The starting design was a 94-residue helical minibinder, modelled with its second and third helices lying across a helical face of the target, an RsbT co-antagonist protein RsbRD N-terminal domain-containing protein from Balneolaceae.

Target: MNLNNLLRSDRQEIIDWASESLARCPLKHYRESDPEENKERLSRLFDLAESCIHTKNLIPMMEYSKKIGEERYRQHFDLEEVHVAFNVLEEAIWTKITEKVEPKYYPQAFGMVSTVLGFGKETLAVTYVSLSSQKGKMKSLNLSGMFQSS

Starting binder: MSELEKFLEEFEKIVKKHGKTGFEEGMARRIFIFGNMALENISYKISFFAAKLFMEDYVKSLKIVLKGLPKDDERYKKYEKALKDYEKVEKILE

Backbone model:
């Protein structure tokens, strides 16, 4: 089975598995959250990831991940807490790949999922770094050092 | 040498030793990006956590691959050896 067919046929099982994994997460914001809202967000992330894989276009994932990163930063989520949502979905998809994709195609299948969801996680981390730098620089009123290396 | 400097040096050696498997390219890049941001003191706490999280992702991905890969697959021994090395390097950041 190829990756695109796997994502279409196993969509609900993947989302259910990821949602169950997230519900077991001991992190504060997930213990206190509405499981139905978390499942809806995982479904949206899944559909976005599938679309990015199909179109080979990462821009929607970048835009979504930046928006979510900004919202979660303001809500005082630690980066780990935001990563967990992406990780439970990625792990569920990776597990399905090991069950239904021929091992000789693992590099292509795993690589595509890692490219899309990993780019999302990368964008989250860049967003957190950027927001943290802006907060510090705004407090110091020193904007000139925002883009300097060293 | 700081623990982070040691980690990045050892991680680079292990990546060169084992090569790329085709699915790990982005993961290694992310570890270097955020690890180097932390070395440059660019939002150190967040950058260091990001590097650590991506290192955990890297190790976990190899474990999942090995669980699914038949033990007689020609790649199994290569990935198993790589996993052992990456687990040792991950412990530098603990």
């Amino acid at each position: 089975m190829n990756l695109n067919n796997l994502l279409r046929s196993d969509r609900q099982e993947i989302i259910d598995w990821a949602s169950e994994s997230l519900a077991r997460c001991p992190l504060k914001h997930y213990r206190e959250s509405d499981p139905e809202e978390n499942k809806e967000r995982l479904s949206r992330l899944f559909d976005l990831a599938e679309s990015c894989i199909h179109t080979k276009n990462l821009i929607p994932m970048m835009e979504y991940s930046k928006k979510i990163g900004e919202e979660r930063y303001r809500q005082h989520f630690d980066l780990e807490e935001v990563h967990v949502a992406f990780n439970v979905l990625e792990e569920a998809i990776w597990t399905k790949i090991t069950e239904k994709v021929e091992p000789k195609y693992y590099p292509q299948a795993f690589g595509m999922v890692s490219t899309v969801l990993g780019f999302g996680k990368e964008t989250l981390a860049v967003t957190y770094v950027s927001l943290s730098s802006q907060k510090g620089k705004m407090k110091s009123l020193n904007l000139s050092g925002m883009f300097q290396s060293s | 040498m700081s623990e982070l400097e040691k980690f990045l040096e050892e991680f680079e050696k292990i990546v060169k030793k084992h090569g790329k498997t085709g699915f790990e390219e982005g993961m290694a890049r992310r570890i270097f990006i955020f690890g180097n941001m932390a070395l440059e003191n660019i939002s150190y706490k967040i950058s260091f956590f990001a590097a650590k999280l991506f290192m955990e992702d890297y190790v976990k991905s190899l474990k999942i691959v090995l669980k699914g890969l038949p033990k007689d697959d020609e790649r199994y021994k290569k990935y198993e050896k790589a996993l052992k090395d990456y687990e040792k390097v991950e412990k530098i950041l603990e």

At one end, binder Phe23, Ile64 and Val65 gathered around the target's Trp94 and Phe110. In the middle, binder Arg29 and Arg30 paired with target Glu122, and farther along, binder Phe34 and Ile46 covered target residues between Glu122 and Val129. All structures and binding effects here were computed, and none was measured. Each step made two changes to the parent sequence, meaning the best binder up to that point.

## Step 1: R30H and S47N

Binder Arg30 formed a salt bridge with target Glu122 and a hydrogen bond to the Gly118 backbone, while binder Ser47 grazed target Val129. The pair was predicted to be very harmful. No reliable placement of the binder emerged, so there were no new contacts to inspect. A shorter, mostly neutral histidine may have been a poor substitute for arginine, but S47N could also have contributed.

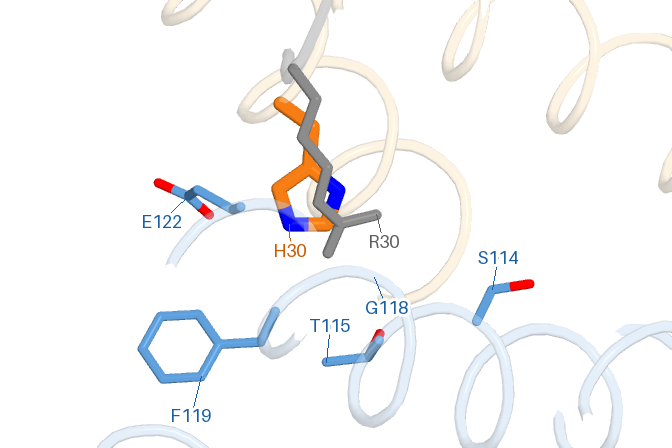
R30H near target Ser114, Gly118 and Glu122, with the old side chain gray, the new one orange and target residues blue. These views use one predicted model apiece and draw its polar contacts as dashes; a bond that most other predictions lack is treated as absent in the text.

## Step 2: E40K and G68A

Binder Glu40 had no lasting contact, and Gly68 hydrogen-bonded through its backbone to target Tyr106. These changes were predicted to be harmful. Lys40 stayed off the interface, while Ala68 rested against target Thr98 without that hydrogen bond. The added methyl may have fitted poorly where glycine allowed a close approach.

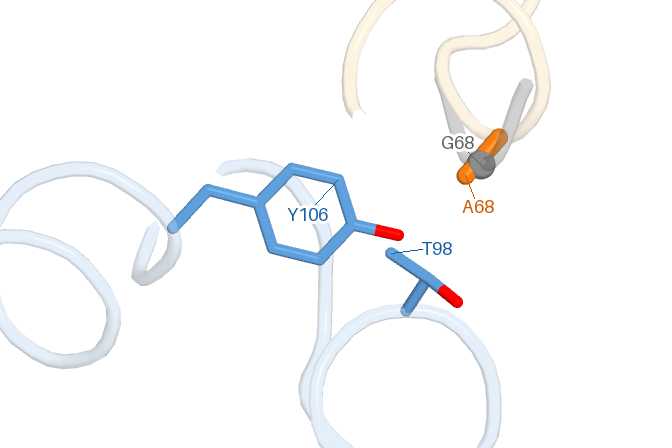
G68A beside target Thr98 and Tyr106.

## Step 3: S43N and S61E

Binder Ser43 hydrogen-bonded to target Ser133 and the Val129 backbone, and binder Ser61 lay against target Trp94. Replacing both was predicted to be harmless but brought no gain, so the parent sequence stayed. Asn43 kept only the backbone bond, and Glu61 touched target Trp94 and Phe110. Binder Phe23 and Met27 left that tryptophan, so gains and losses may have cancelled.

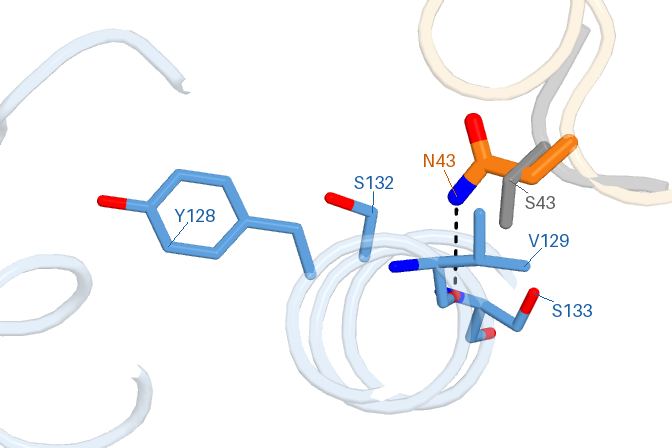
S43N with target Tyr128, Val129, Ser132 and Ser133.

## Step 4: E25K and I33K

Binder Glu25 made no consistent contact, and Ile33 only brushed target Glu122. The two lysines were predicted to be helpful, and both entered the parent sequence. Lys33 formed a salt bridge with target Glu122, while Lys25 found no partner. Placing a positive charge beside that carboxylate was the likeliest explanation, although neither change was tested alone.

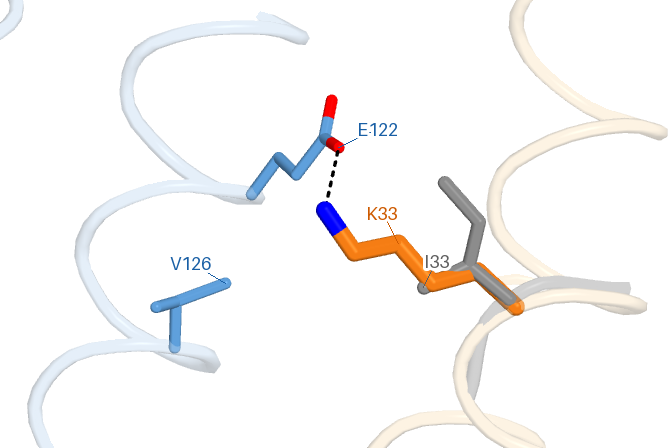
I33K next to target Glu122 and Val126.

## Step 5: R30Q and I64V

Binder Arg30 lay over target Gly118 and paired with Glu122, while binder Ile64 leaned on target Trp94. The prediction was that this step would be harmful. Gln30 hydrogen-bonded to both of arginine's partners but could not form a salt bridge. Val64 touched target Trp94 and Phe110, yet binder Phe23 and Val65 lost the tryptophan, and binder Asp57 drew near the like-charged target Glu90. Poorer electrostatics or looser packing could have been responsible.

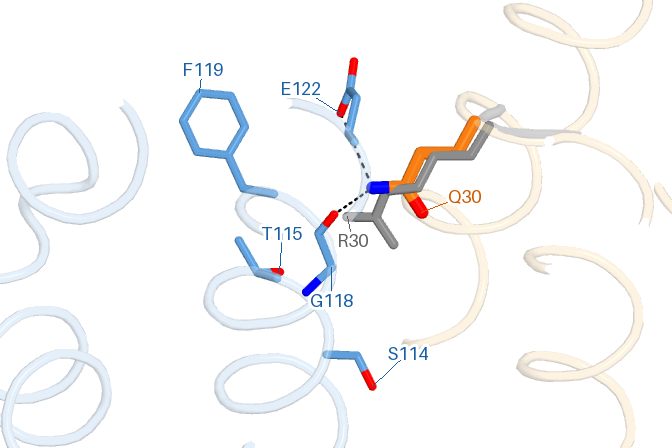
R30Q among target Ser114, Gly118 and Glu122.

## Step 6: F34L and S47P

The ring of binder Phe34 covered target Glu122, Ala125 and Val126, and binder Ser47 hardly reached target Val129. Together the changes were predicted to be very harmful. Leu34 only skimmed target Ala125. Pro47 met target Val129, but binder Ser43 lost its hold there. Leucine probably covered too little of the patch, and proline may have strained the third helix.

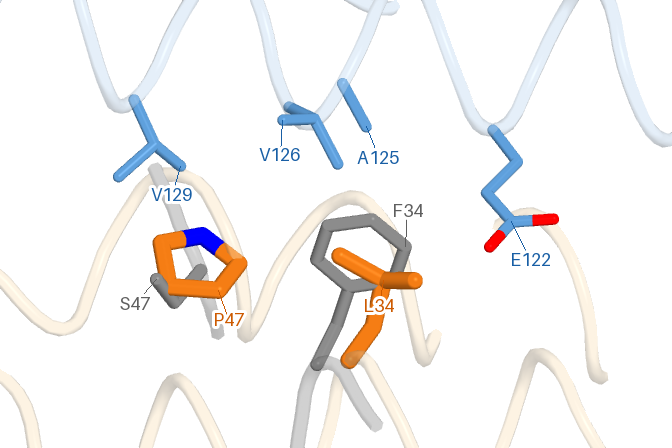
F34L and S47P with target Glu122, Ala125, Val126 and Val129.

## Step 7: F34R and F49Y

Binder Phe34 sat on the target's Ala125 and Val126 patch, and binder Phe49 rested on target Glu80. A strongly harmful effect was predicted. The binder adopted a different pose, with Arg34 lacking a stable partner and Tyr49 against target Trp94. A charged side chain plausibly could not replace the ring on a largely nonpolar surface.

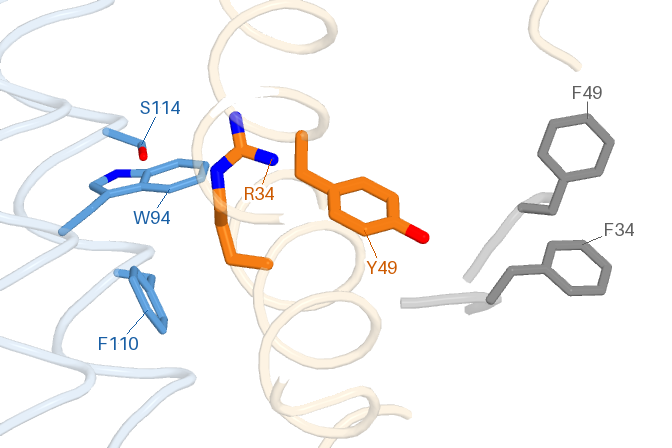
F34R and F49Y, with the old binder laid onto the new pose, near target Trp94, Phe110 and Ser114.

## Step 8: F49I and V65I

Binder Phe49 touched target Glu80, while binder Val65 contacted target Trp94 and Phe110. This combination was predicted to be helpful, and both changes were carried forward. Ile49 made no regular contact, and Ile65 settled against target Tyr106 and Phe110. Binder Thr21 and Phe23 gained target Pro107, and Phe23 also reached Gly111, though binder Met27, Gly68 and Pro70 each lost a contact. The larger side chain at 65 may have reseated this end of the binder, but its share of the benefit was not isolated.

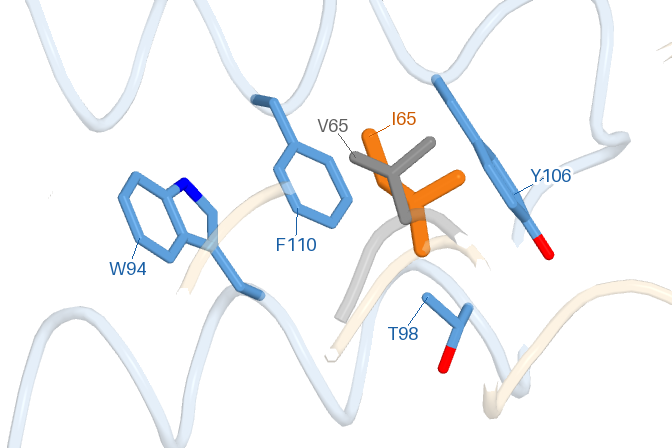
V65I among target Trp94, Thr98, Tyr106 and Phe110.

## Step 9: F23W and F34N

Binder Phe23 nestled among target Trp94, Pro107, Phe110, Gly111 and Ser114, and binder Phe34 covered target Glu122, Ala125 and Val126. Exchanging them was predicted to be very harmful. The pose shifted, Trp23 kept only target Trp94 and Phe110, and Asn34 had no persistent contact. As in the earlier replacements of Phe34, losing that ring was a likely cause.

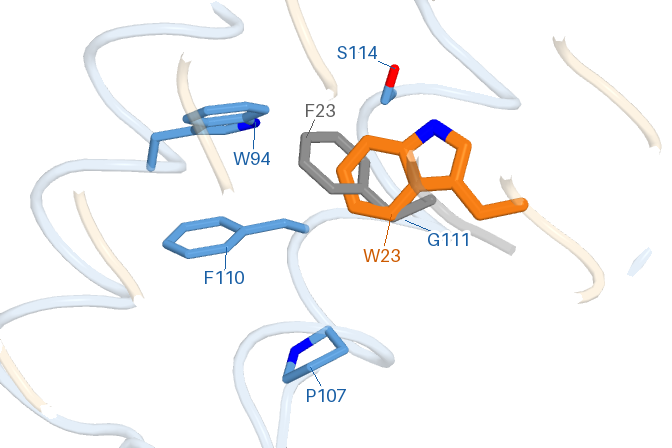
F23W with target Trp94, Pro107, Phe110, Gly111 and Ser114.

## Step 10: I46E and D73F

Binder Ile46 lay against target Tyr128 and Val129, and binder Asp73 just reached target Pro103. The changes were predicted to be harmless, with no advantage, and were not kept. Glu46 held the same neighbours, presumably through its methylene groups, and Phe73 rested on the proline. Binder Asp57 gained hydrogen bonds to target His83 and Asn87, perhaps offsetting packing lost by binder Thr21 and Phe23.

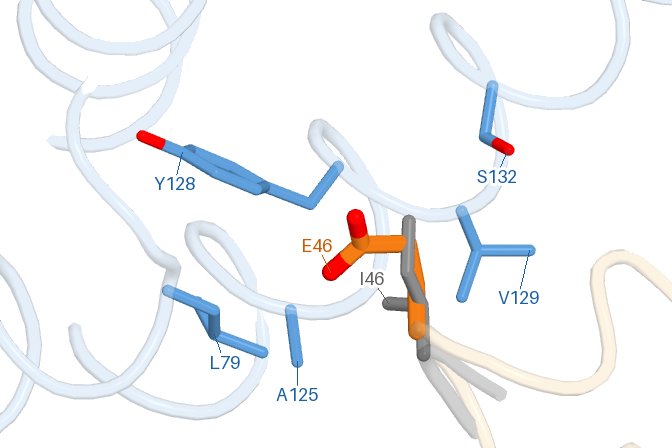
I46E near target Leu79, Tyr128 and Val129.

## Step 11: R30K and R75Y

In the parent sequence, Arg30 hydrogen-bonded to target Ser114 as well as pairing with Glu122, and binder Arg75 touched target Pro103 and Lys104. The predicted effect was neutral, so nothing was adopted. Lys30 still lay over target Gly118 and Glu122 without those polar bonds, and Tyr75 came away from the surface. A long, positive side chain at 30 appeared sufficient, perhaps helped by binder Lys33 pressing closer to the glutamate.

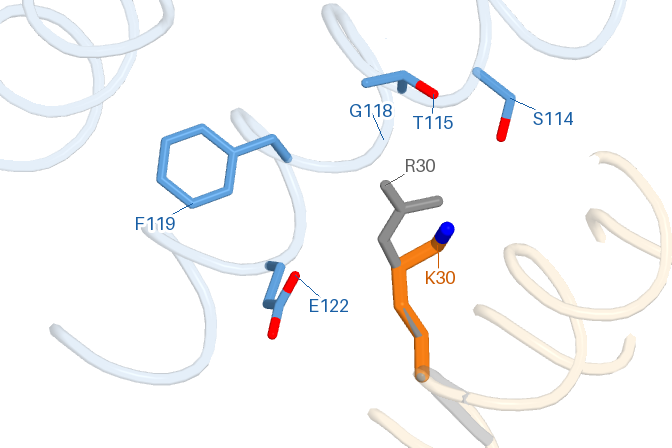
R30K beside target Ser114, Gly118 and Glu122.

## Step 12: I65V and G68P

Binder Ile65 contacted target Tyr106 and Phe110, while binder Gly68 lightly touched target Thr98 and Tyr106. This pair was predicted to be harmful. Val65 returned to target Trp94 and Phe110, and Pro68 pressed on both of glycine's neighbours. The contacts that binder Thr21 and Phe23 had gained in step 8 disappeared, which suggested that Ile65 supported them. Proline could also have distorted the end of the helix.

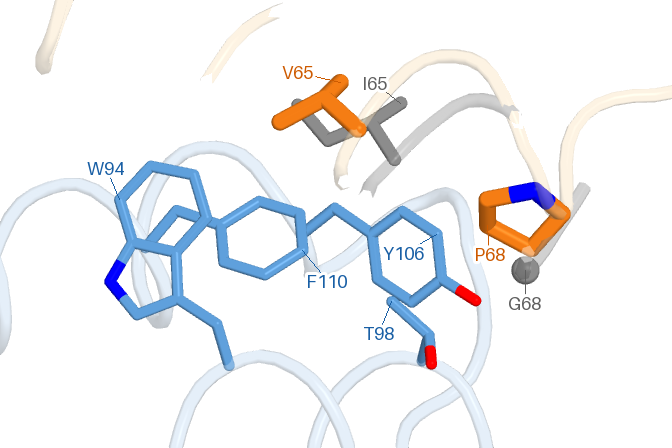
I65V and G68P with target Trp94, Thr98, Tyr106 and Phe110.

## Step 13: F34Q and L53N

Binder Phe34 lay on target Glu122, Ala125 and Val126, and binder Leu53 on target Leu79, Glu80 and His83. Putting amides at both sites was predicted to be severely harmful. In a shifted pose, Gln34 had no regular partner, while Asn53 hydrogen-bonded to target Glu90 and Ser114 and touched Trp94. Those bonds apparently could not make up for losing two hydrophobic side chains.

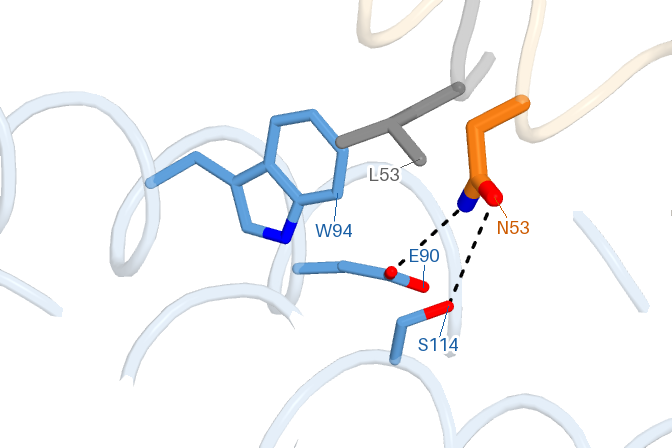
L53N, with the old binder laid onto the new pose, near target Glu90, Trp94 and Ser114.

## Step 14: R29K and Y79F

Binder Arg29 formed a salt bridge with target Glu122, and binder Tyr79 grazed target Pro107. These swaps were predicted to be harmless, though no improvement, and the parent sequence stood. Lys29 lost the bridge, and Phe79 remained at the fringe. With binder Arg30 and Lys33 serving the same glutamate, a third partner was probably dispensable.

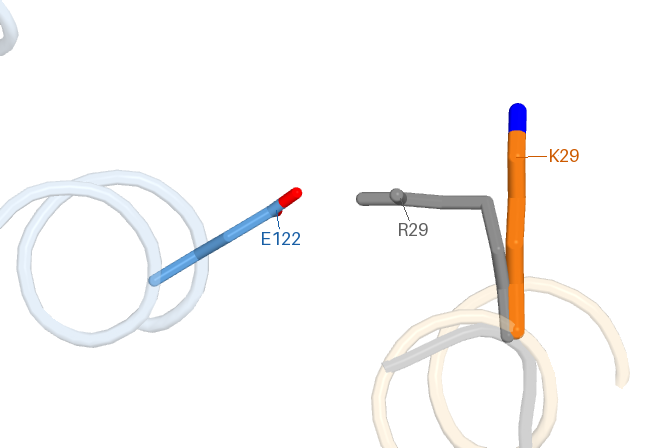
R29K and target Glu122.

## Step 15: F23W and I65N

Binder Phe23 spanned the target surface from Trp94 to Pro107 and Ser114, and binder Ile65 touched target Tyr106 and Phe110. The step was predicted to make little difference and was not retained. Trp23 contacted target Trp94 and Phe110, and Asn65 kept only the latter. New contacts from binder Met27 to target Trp94 and binder Asp57 to target His83 may have compensated. Tolerance of Trp23 here pointed toward F34N as the main problem in step 9.

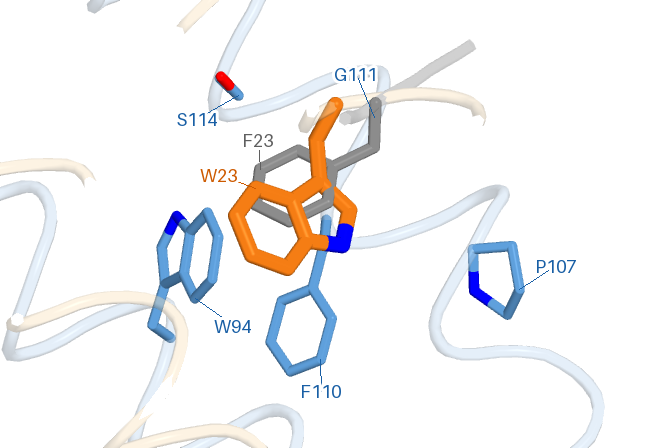
F23W amid target Trp94, Pro107, Phe110 and Ser114.

## The final design

The best design was the parent sequence from step 8, carrying E25K, I33K, F49I and V65I. It was predicted to be far better than the start.

Final binder: MSELEKFLEEFEKIVKKHGKTGFEKGMARRIFKFGNMALENISYKISFIAAKLFMEDYVKSLKIILKGLPKDDERYKKYEKALKDYEKVEKILE

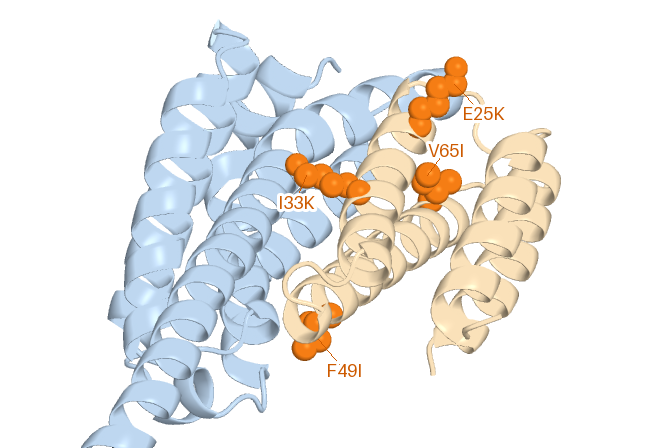
The whole final complex, with the target pale blue, the binder pale orange and side chains that differ from the start as orange spheres.

The predictions most consistently favored phenylalanine at binder position 34, over target Glu122, Ala125 and Val126. Every variant with leucine, arginine, asparagine or glutamine there fared far worse, although each carried a second change. They also favored long, positive side chains around target Glu122, with arginine or lysine at binder position 30 and lysine at 33.

Against target Trp94, Tyr106 and Phe110, the preferred binder had an aromatic residue at 23 and isoleucines at 64 and 65, though Asn65 was tolerated alongside Trp23. Binder positions 29, 43, 46, 61, 73 and 75 accepted the substitutions tried. Beyond losing Phe34, the paired changes argued for avoiding histidine or glutamine at 30, alanine or proline at 68 and, less clearly, replacements for Ser47 or Leu53.